An aspartate sits in a loop on the surface of our target, a bacterial polyketide cyclase, flanked by a valine and a glycine. It offers a binder both a charged side chain and backbone for hydrogen bonding, with greasy surface right next door.

Here is the target: MHVYRSMILNAPIDAVWSAVRAFDGVDQWNPGVAAARMETGSATAVGSIRHLDIVDGAVFRETLLELSDVEHFYTYDIIDSPLPVQNYVSTHRFIPITHTNQTLGVWESRFDCARDLERDMETIVGDQIYIGGMTGLNTHLTGENHG

And here is the starting design, a helical minibinder of 74 residues: SFEEASPEEVKKIKKEIRELVEKLKKLAGDNKEAQKLISDAERMLKNGKKIPKNQLPLWELIKKMLIKEIEELQ

Backbone model:
């Protein structure tokens, strides 16, 4: 199964990448994440594992598989979560839009799941996680909704 | 959206999931898939205090998975 979502972020590439490149920094910009920490390794080292406490009570543990400061992406898997998925690999990539000095955020994954759960995975992974997360990132970068 | 689910919605889905967890515990034995589902559901029940409306689909999925596992083990 392949899930793909994209969104225009109202910030230049350097601001976006500075906000997202730390693997455990996700709780600073993603309102769905209550707390993030490095379980092993460091925030930018391949092979490091992050622990995520989700605001709804779920836990995700994820391995950093690749990070490129040149191409502005990171790739990760899931080693523990409540999602009924296997072989989950995801890339969060950022592409500068030079005309407007904005950034295209692209978040996508490939994974195996039962066929009767694919629509649930589009909703949860695509809409809840990817769109919801990038919406929060955009708010964080623009400084608009501080409470 | 990022709006929180009402306390009534949260209470209802927690009650439903708790009841399904108790049923599955009686059927699970040493089944690893059932035991993991129980563990994940209990963690969410314990830690999920304020649930954004856009995260209710994950909770509905957990409920659906519990129902399916109970049916398979009966």
């Amino acid at each position: 199964m392949h899930v793909y979502r994209s969104m225009i972020l109202n910030a230049p590439i350097d601001a976006v990448w500075s906000a997202v490149r730390a693997f455990d920094g996700v709780d600073q910009w993603n309102p769905g994440v209550a707390a993030a920490r490095m379980e092993t390794g460091s925030a930018t080292a391949v092979g490091s594992i992050r622990h995520l406490d989700i605001v709804d009570g779920a836990v995700f543990r994820e391995t950093l598989l690749e990070l490129s400061d040149v191409e502005h992406f990171y790739t990760y898997d899931i080693i523990d979560s409540p999602l009924p998925v296997q072989n989950y690999v995801s890339t969060h990539r950022f592409i500068p839009i030079t005309h407007t000095n904005q950034t295209l955020g692209v978040w996508e994954s490939r994974f195996d799941c039962a066929r009767d759960l694919e629509r649930d995975m589009e909703t949860i992974v695509g809409d809840q996680i990817y769109i919801g997360g990038m919406t929060g990132l955009n708010t964080h970068l623009t400084g608009e909704n501080h409470g | 959206s990022f709006e929180e689910a009402s306390p009534e919605e949260v209470k209802k889905i927690k009650k439903e999931i708790r009841e399904l967890v108790e049923k599955l515990k009686k059927l699970a034995g040493d089944n690893k898939e059932a035991q993991k589902l129980i563990s994940d559901a209990e963690r969410m029940l314990k830690n999920g205090k304020k649930i954004p409306k856009n995260q209710l689909p994950l909770w509905e999925l957990i409920k659906k998975m519990l129902i399916k596992e109970i049916e398979e083990l009966q």

Nothing you will see is measured in a lab; the structures and the outcomes are all computed predictions.

That aspartate is the target's Asp56. The binder's second helix lies along the target's Gly57 to Val59 and its Asp80 to Pro82 stretch. The third helix runs from the target's Asp56 past Pro84 to a helical face bearing Asp120 and Ile124. Each mutant is made from the running best and compared with it, and its edits are carried forward only if it takes over.

## Binder Pro57 and Lys64

Mutant P57D/K64M comes back with lower predicted affinity. In the binder's third helix, Asp57 trades proline's contact with target Thr123 for Ile124 and a hydrogen bond to Gln128. Met64 gives up lysine's salt bridge to target Asp120 and its contact with Leu117, and binder Gln55 loses its bond to the backbone of target Asp56. The new bond apparently cannot cover these losses.

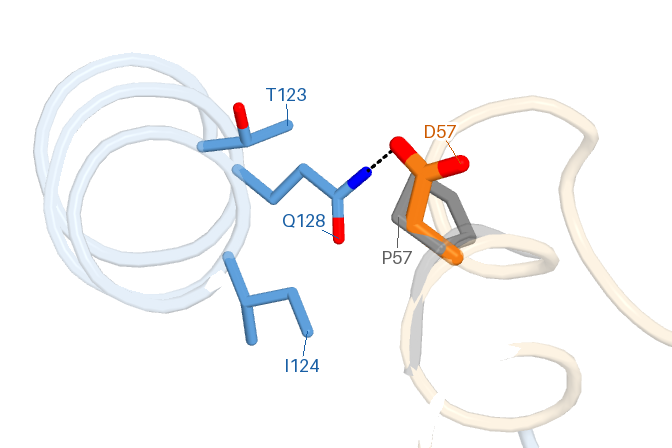
P57D near Thr123, Ile124 and Gln128, with the old side chain gray, the new one orange and target residues blue. These views use one predicted model apiece and draw its polar contacts as dashes; a bond that most other predictions lack is treated as absent in the text.

## Binder Lys36

Here K36Q sharply lowers predicted binding. Lys36, in the second helix, forms a salt bridge with target Asp80 and a hydrogen bond to the backbone of Ser81. Glutamine, shorter and uncharged, only grazes Asp80. With just one edit, we can reasonably infer that this spot needs lysine's reach and positive charge.

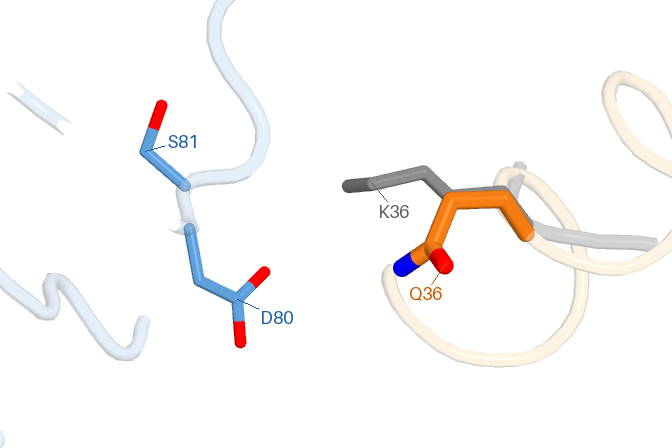
K36Q beside target Asp80 and Ser81.

## Binder Leu58 and Lys64

Predicted affinity for the L58V/K64E mutant falls a long way. Val58 still meets target Ile124, as leucine does, but Glu64 lets go of target Asp120 and Leu117, as you might expect of an acid facing an acid. Binder Pro57 also leaves target Thr123, and binder Gln55 drops its hydrogen bond. Either edit could contribute.

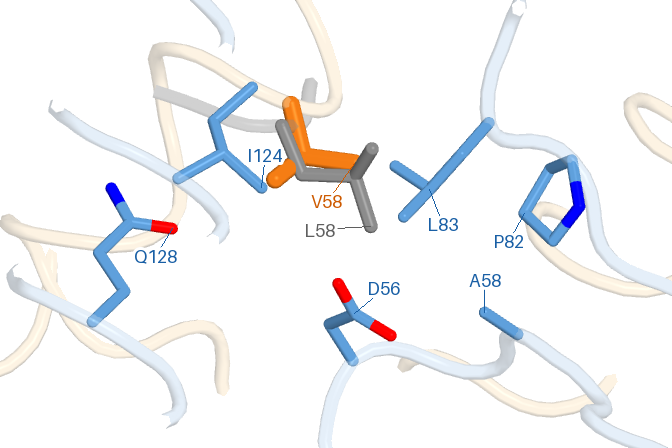
L58V among target residues including Pro82, Leu83 and Ile124.

## Binder Asp40 and Pro57

Mutant D40T/P57Y comes back with far lower predicted affinity. On paper it looks attractive: Thr40 removes a negative charge near target Asp80 while keeping Pro82, Tyr57 reaches target Gln128 as well as Thr123, and binder Leu58 gains target Pro82. But the binder's Lys36 and Gln55 both lose their hydrogen bonds to target backbone. The extra contact may come at the price of a poorer fit.

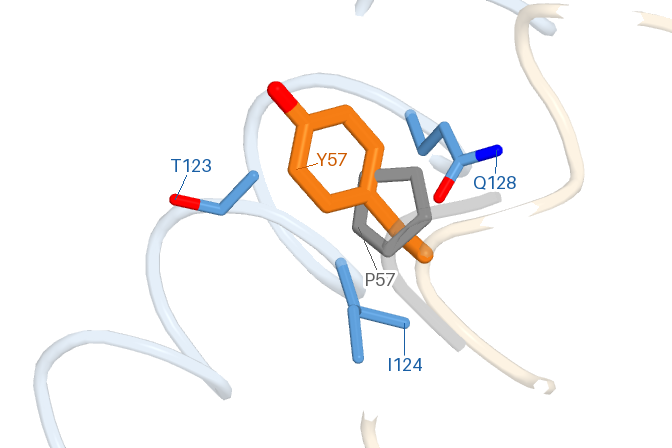
P57Y near target Thr123, Ile124 and Gln128.

## Binder Phe2 and Gln55

Here F2N/Q55M raises predicted binding and becomes the running best. Asn2, in the binder's opening loop, abandons phenylalanine's contacts with target Pro31, Gly32's neighbor, and with Gly132 and Thr135. In the third helix, Met55 gives up glutamine's hydrogen bond to target Asp56 and its touch on Gln128, and spreads over Gly32, Ile54, Val55 and Asp56. A flexible, greasy chain plausibly suits that largely nonpolar patch, though neither edit is tested alone.

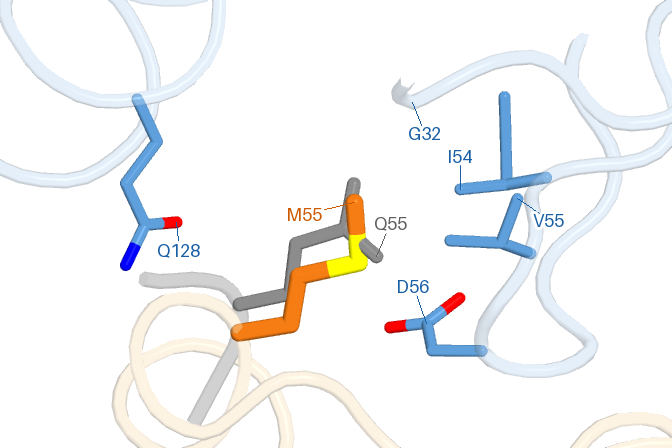
Q55M with target Gly32, Ile54, Val55, Asp56 and Gln128.

## Binder Glu33

Predicted affinity for the E33A mutant stays about the same. Neither glutamate nor alanine at this second-helix position holds on to the target, so removing the charge has little to disturb.

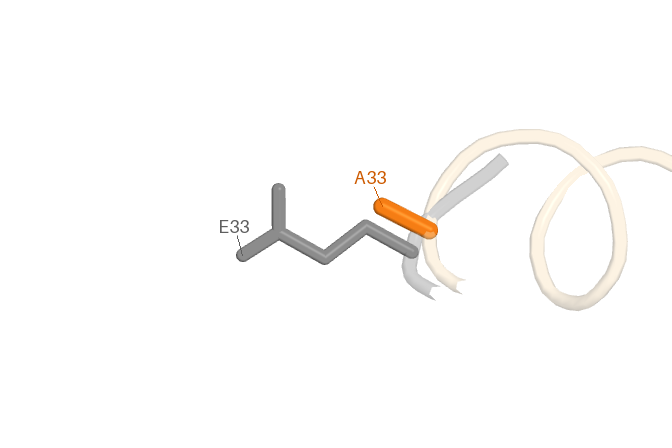
E33A, with no target residue close enough to draw.

## Binder Asn47 and Leu61

Mutant N47S/L61G comes back with far lower predicted affinity. Before the edits, Asn47 rests on target Gly57, and Leu61 lies against target Pro84, Asp120 and Ile124. Afterward the binder cannot be placed reliably, so we have no new contacts to read. Glycine removes a hydrophobic side chain and tends to loosen helices, making it the likelier suspect, but Ser47 is not cleared.

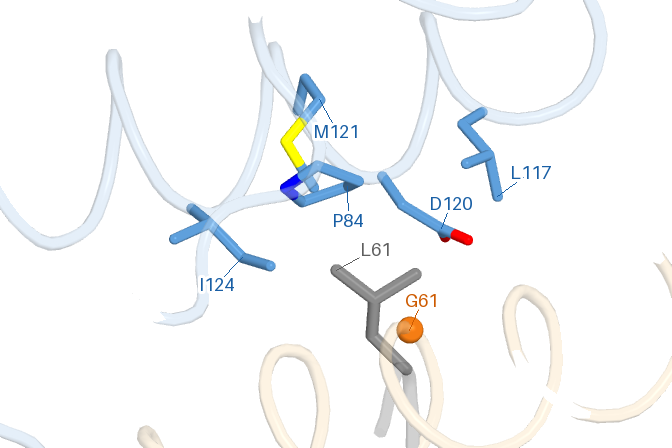
L61G with target residues including Pro84, Asp120 and Ile124.

## Binder Glu22

Here E22K keeps predicted binding about steady. The position is in the first helix, and neither side chain engages the target. Even a charge reversal seems to pass unnoticed there.

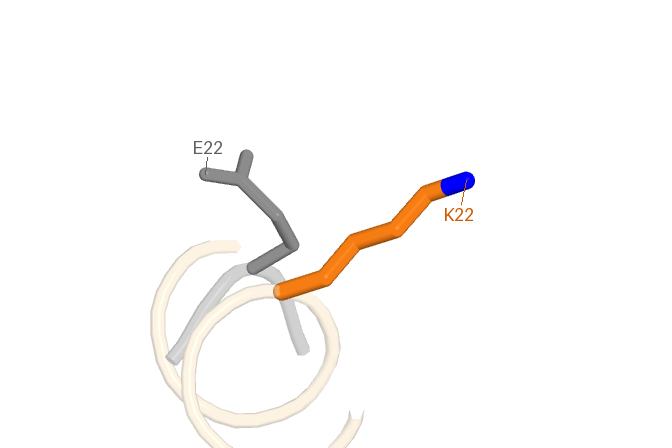
E22K, too far from the target for any of its residues to appear.

## Binder Asn54 and Lys64

Predicted affinity for the N54H/K64R mutant hardly moves. In the third helix, His54 leans on target Gln128 in place of Asn54's backbone hydrogen bond, while Arg64 preserves the salt bridge to target Asp120. Binder Leu61 slips off Asp120 with no evident cost. Either positive side chain seems to serve at 64.

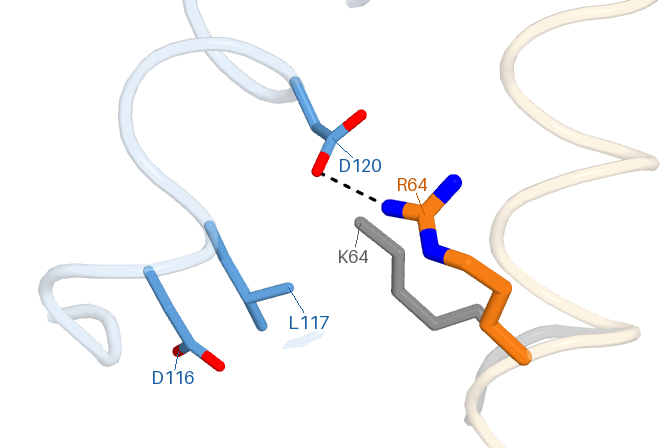
K64R near target Asp116, Leu117 and Asp120.

## Binder Arg43 and Asn54

Mutant R43L/N54I comes back with lower predicted affinity. Arg43 lies against target Val59, whereas the shorter leucine only brushes Val59 and Gly57. Ile54 swaps the backbone bond to target Gln128 for simple contact. Histidine makes that same swap without a net penalty, so I suspect the lost arginine, although isoleucine may bring its own cost.

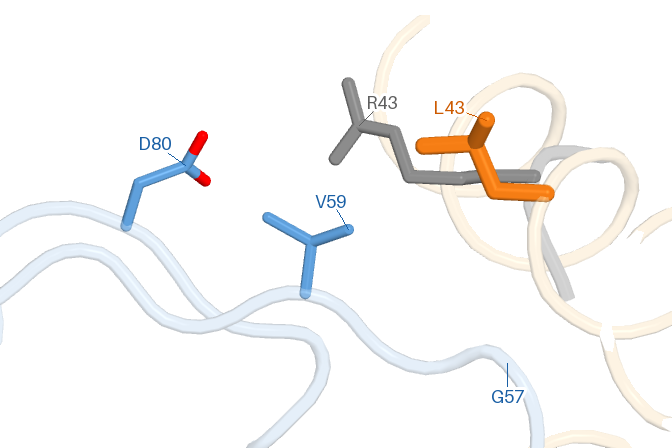
R43L near target Gly57, Val59 and Asp80.

## Binder Ile62

Here I62T lowers predicted binding. Ile62, in the third helix, just reaches target Pro82, and threonine falls short. So faint a contact explains little; perhaps isoleucine also supports the binder's own fold, a job less suited to a small polar residue.

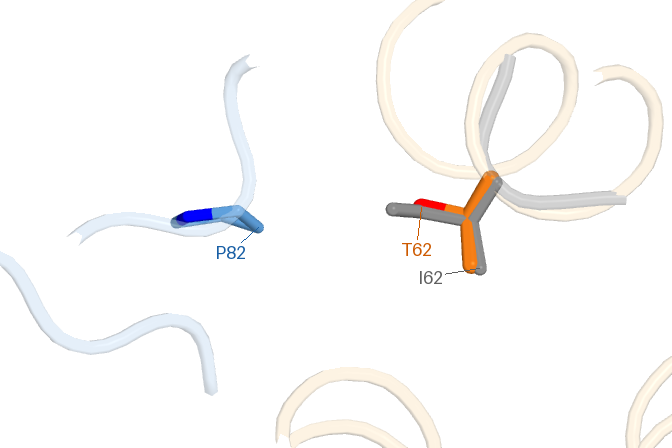
I62T beside target Pro82.

## Binder Ile62 and Lys64

Predicted affinity for the I62V/K64E mutant goes down. Val62 keeps the faint touch on target Pro82, but Glu64 replaces the salt bridge with a like charge beside target Asp120. Binder Leu58 gains target Pro82, and binder Leu61 loses Asp120. Every mutant so far without a positive charge at 64 has fared worse, though always with a second edit aboard.

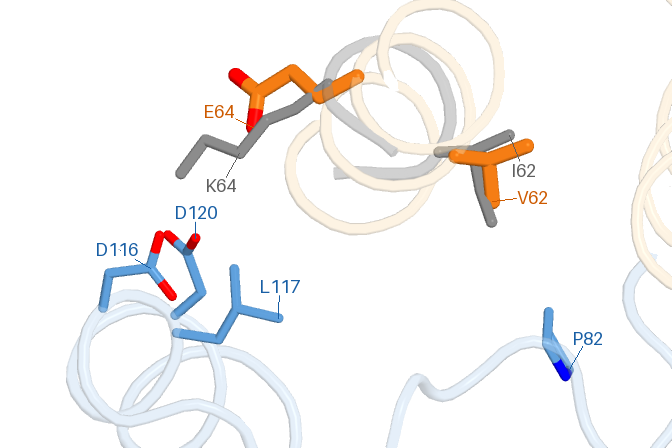
I62V/K64E with target Pro82, Asp116, Leu117 and Asp120.

## Binder Met44 and Met65

Mutant M44Y/M65R comes back with far lower predicted affinity. Tyr44 keeps methionine's contacts with target Gly57, Ala58 and Pro82 and adds Asp56. Arg65 stays on target Pro84 and adds a hydrogen bond to Pro82's backbone. Meanwhile, binder Trp59 shifts its bond from the side chain of target Asp56 to the backbone, and binder Leu61 leaves target Asp120. These contacts don't explain so large a drop; crowding or a partly buried charge might.

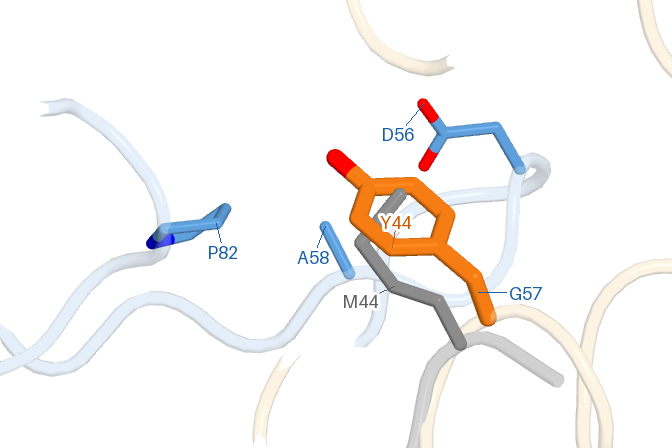
M44Y with target Asp56, Gly57, Ala58 and Pro82.

## Binder Met44 and Ile62

Here M44Y/I62W sharply lowers predicted binding. Both original side chains reach target Pro82, and with bulky rings in their place no trustworthy arrangement of the complex emerges. Overcrowding is a reasonable guess. Tyr44 appears in this large drop and the previous one, but is never tested alone.

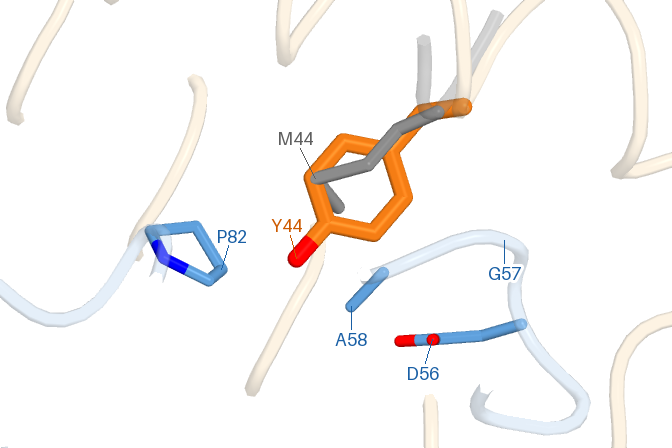
M44Y beside target Asp56, Gly57, Ala58 and Pro82.

## Binder Asp40 and Asn54

Predicted affinity for the D40N/N54P mutant goes down. Asn40 keeps target Pro82 and bonds to the backbone of Ser81, while binder Lys36 loses both that backbone and its salt bridge to target Asp80. Pro54 loses the bond to target Gln128 and only skims it. Notice that both mutants replacing Asp40 disturb Lys36. Despite its like charge near the target, Asp40 may position that lysine from one helical turn away.

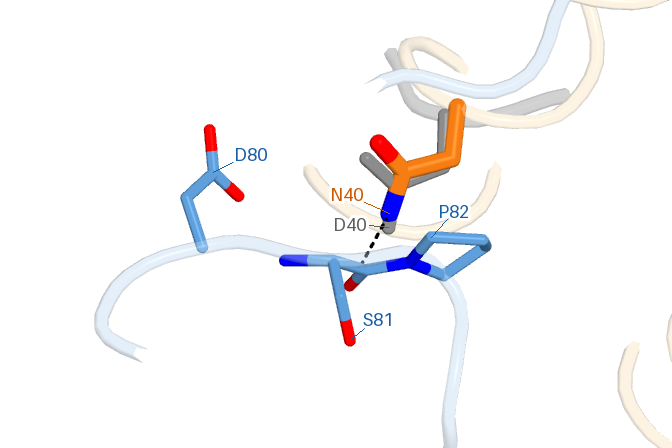
D40N near target Asp80, Ser81 and Pro82.

## Binder Leu58

Mutant L58I comes back with lower predicted affinity. Isoleucine still meets target Ile124, and the binder's Leu61 and Lys64 even pick up target Met121 and Leu117, respectively. The contacts offer no explanation. Like the valine we saw earlier, isoleucine branches close to the backbone, which may suit this helical position less well.

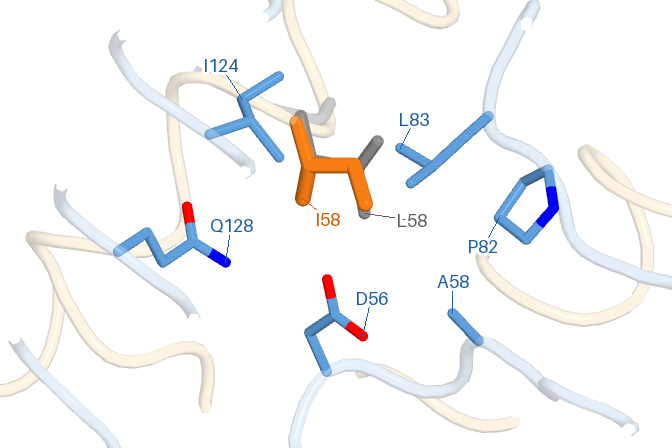
L58I among target residues including Pro82, Leu83 and Ile124.

## Binder Ile51 and Met65

Here I51L/M65I lowers predicted binding. In the loop between the second and third helices, Leu51 firms up a marginal contact with target Asp56. Ile65 stays on target Pro84, and binder Leu61 gains target Met121. However, binder Met55 comes away from target Gly32, Ile54 and Val55. That may be the cost, whichever edit causes it.

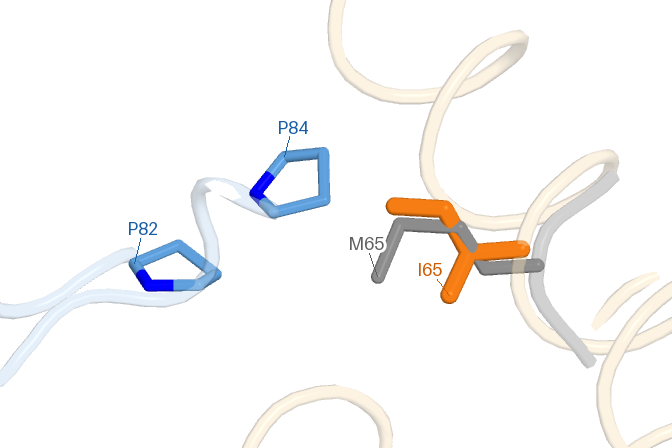
M65I near target Pro82 and Pro84.

## Binder Pro52

Predicted affinity for the P52L mutant goes up, and it becomes the running best. Leucine rests on target Val55, as proline does, so look at its neighbors in the loop. Binder Lys49 and Lys50 now form backbone-to-backbone hydrogen bonds with Val55, and Lys50 also nestles against it, although binder Met55 loses target Ile54. Removing proline's rigid ring probably lets the loop line up with the target's backbone.

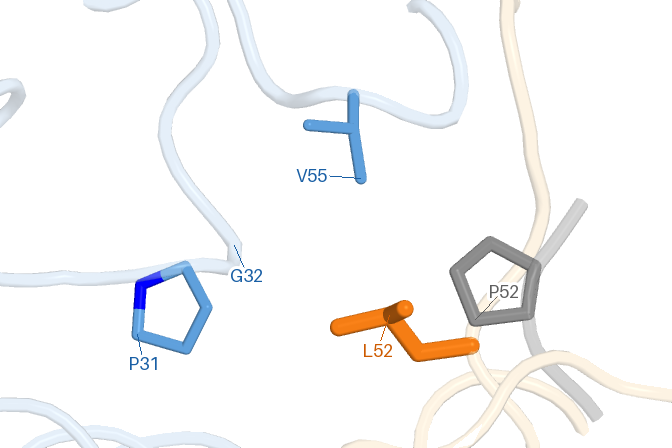
P52L with target Pro31, Gly32 and Val55.

## Binder Ser39

Mutant S39A comes back with essentially unchanged predicted affinity, and the running best stands. Neither serine nor alanine at this second-helix position has a lasting contact with the target, so the hydroxyl appears dispensable.

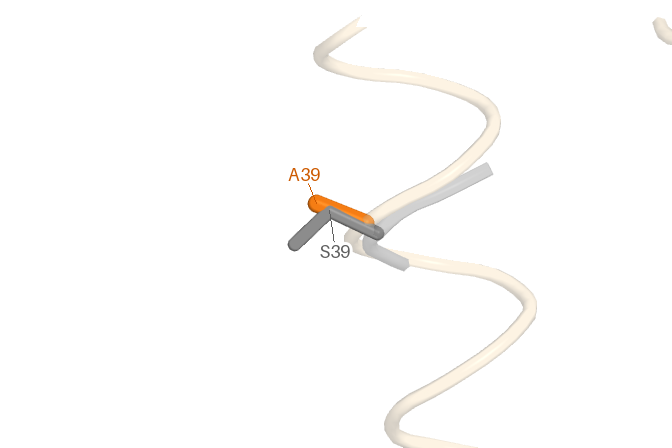
S39A, with no target residue near enough to show.

That leaves F2N/Q55M/P52L as the overall best, with a confidently modelled interface and far better predicted binding than the start.

Here is its sequence: SNEEASPEEVKKIKKEIRELVEKLKKLAGDNKEAQKLISDAERMLKNGKKILKNMLPLWELIKKMLIKEIEELQ

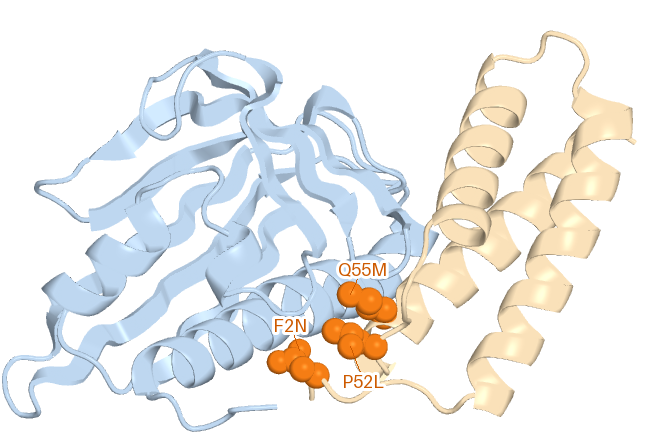
The final complex, with the target pale blue, the binder pale orange and side chains that differ from the start as orange spheres.

So what does this target want? Around its Val55 and Asp56, the predictions favor a binder loop free to pair backbone with backbone, with leucine in place of proline at 52. The best design also sets methionine at 55 on that patch and hydrogen-bonds Trp59 to target Asp56. It manages without an aromatic residue at position 2.

Opposite the target's other aspartates, the predictions favor long, positive side chains: binder Lys36 for Asp80, most clearly, and lysine or arginine at 64 for Asp120. Between them, they favor keeping the binder's hydrophobic Met44, Leu58, Leu61, Ile62 and Met65, along with Asp40 and Arg43, although only 58 and 62 among these are tested alone. Binder positions 22, 33 and 39 tolerate the changes tried.

The predictions argue against losing those positive charges, putting valine or isoleucine at 58, or shrinking 61 and 62. They also caution against bulky rings at 44 and 62. And whenever an edit adds a contact, check its neighbors, because the predictions often favor the design that keeps its existing interactions in place.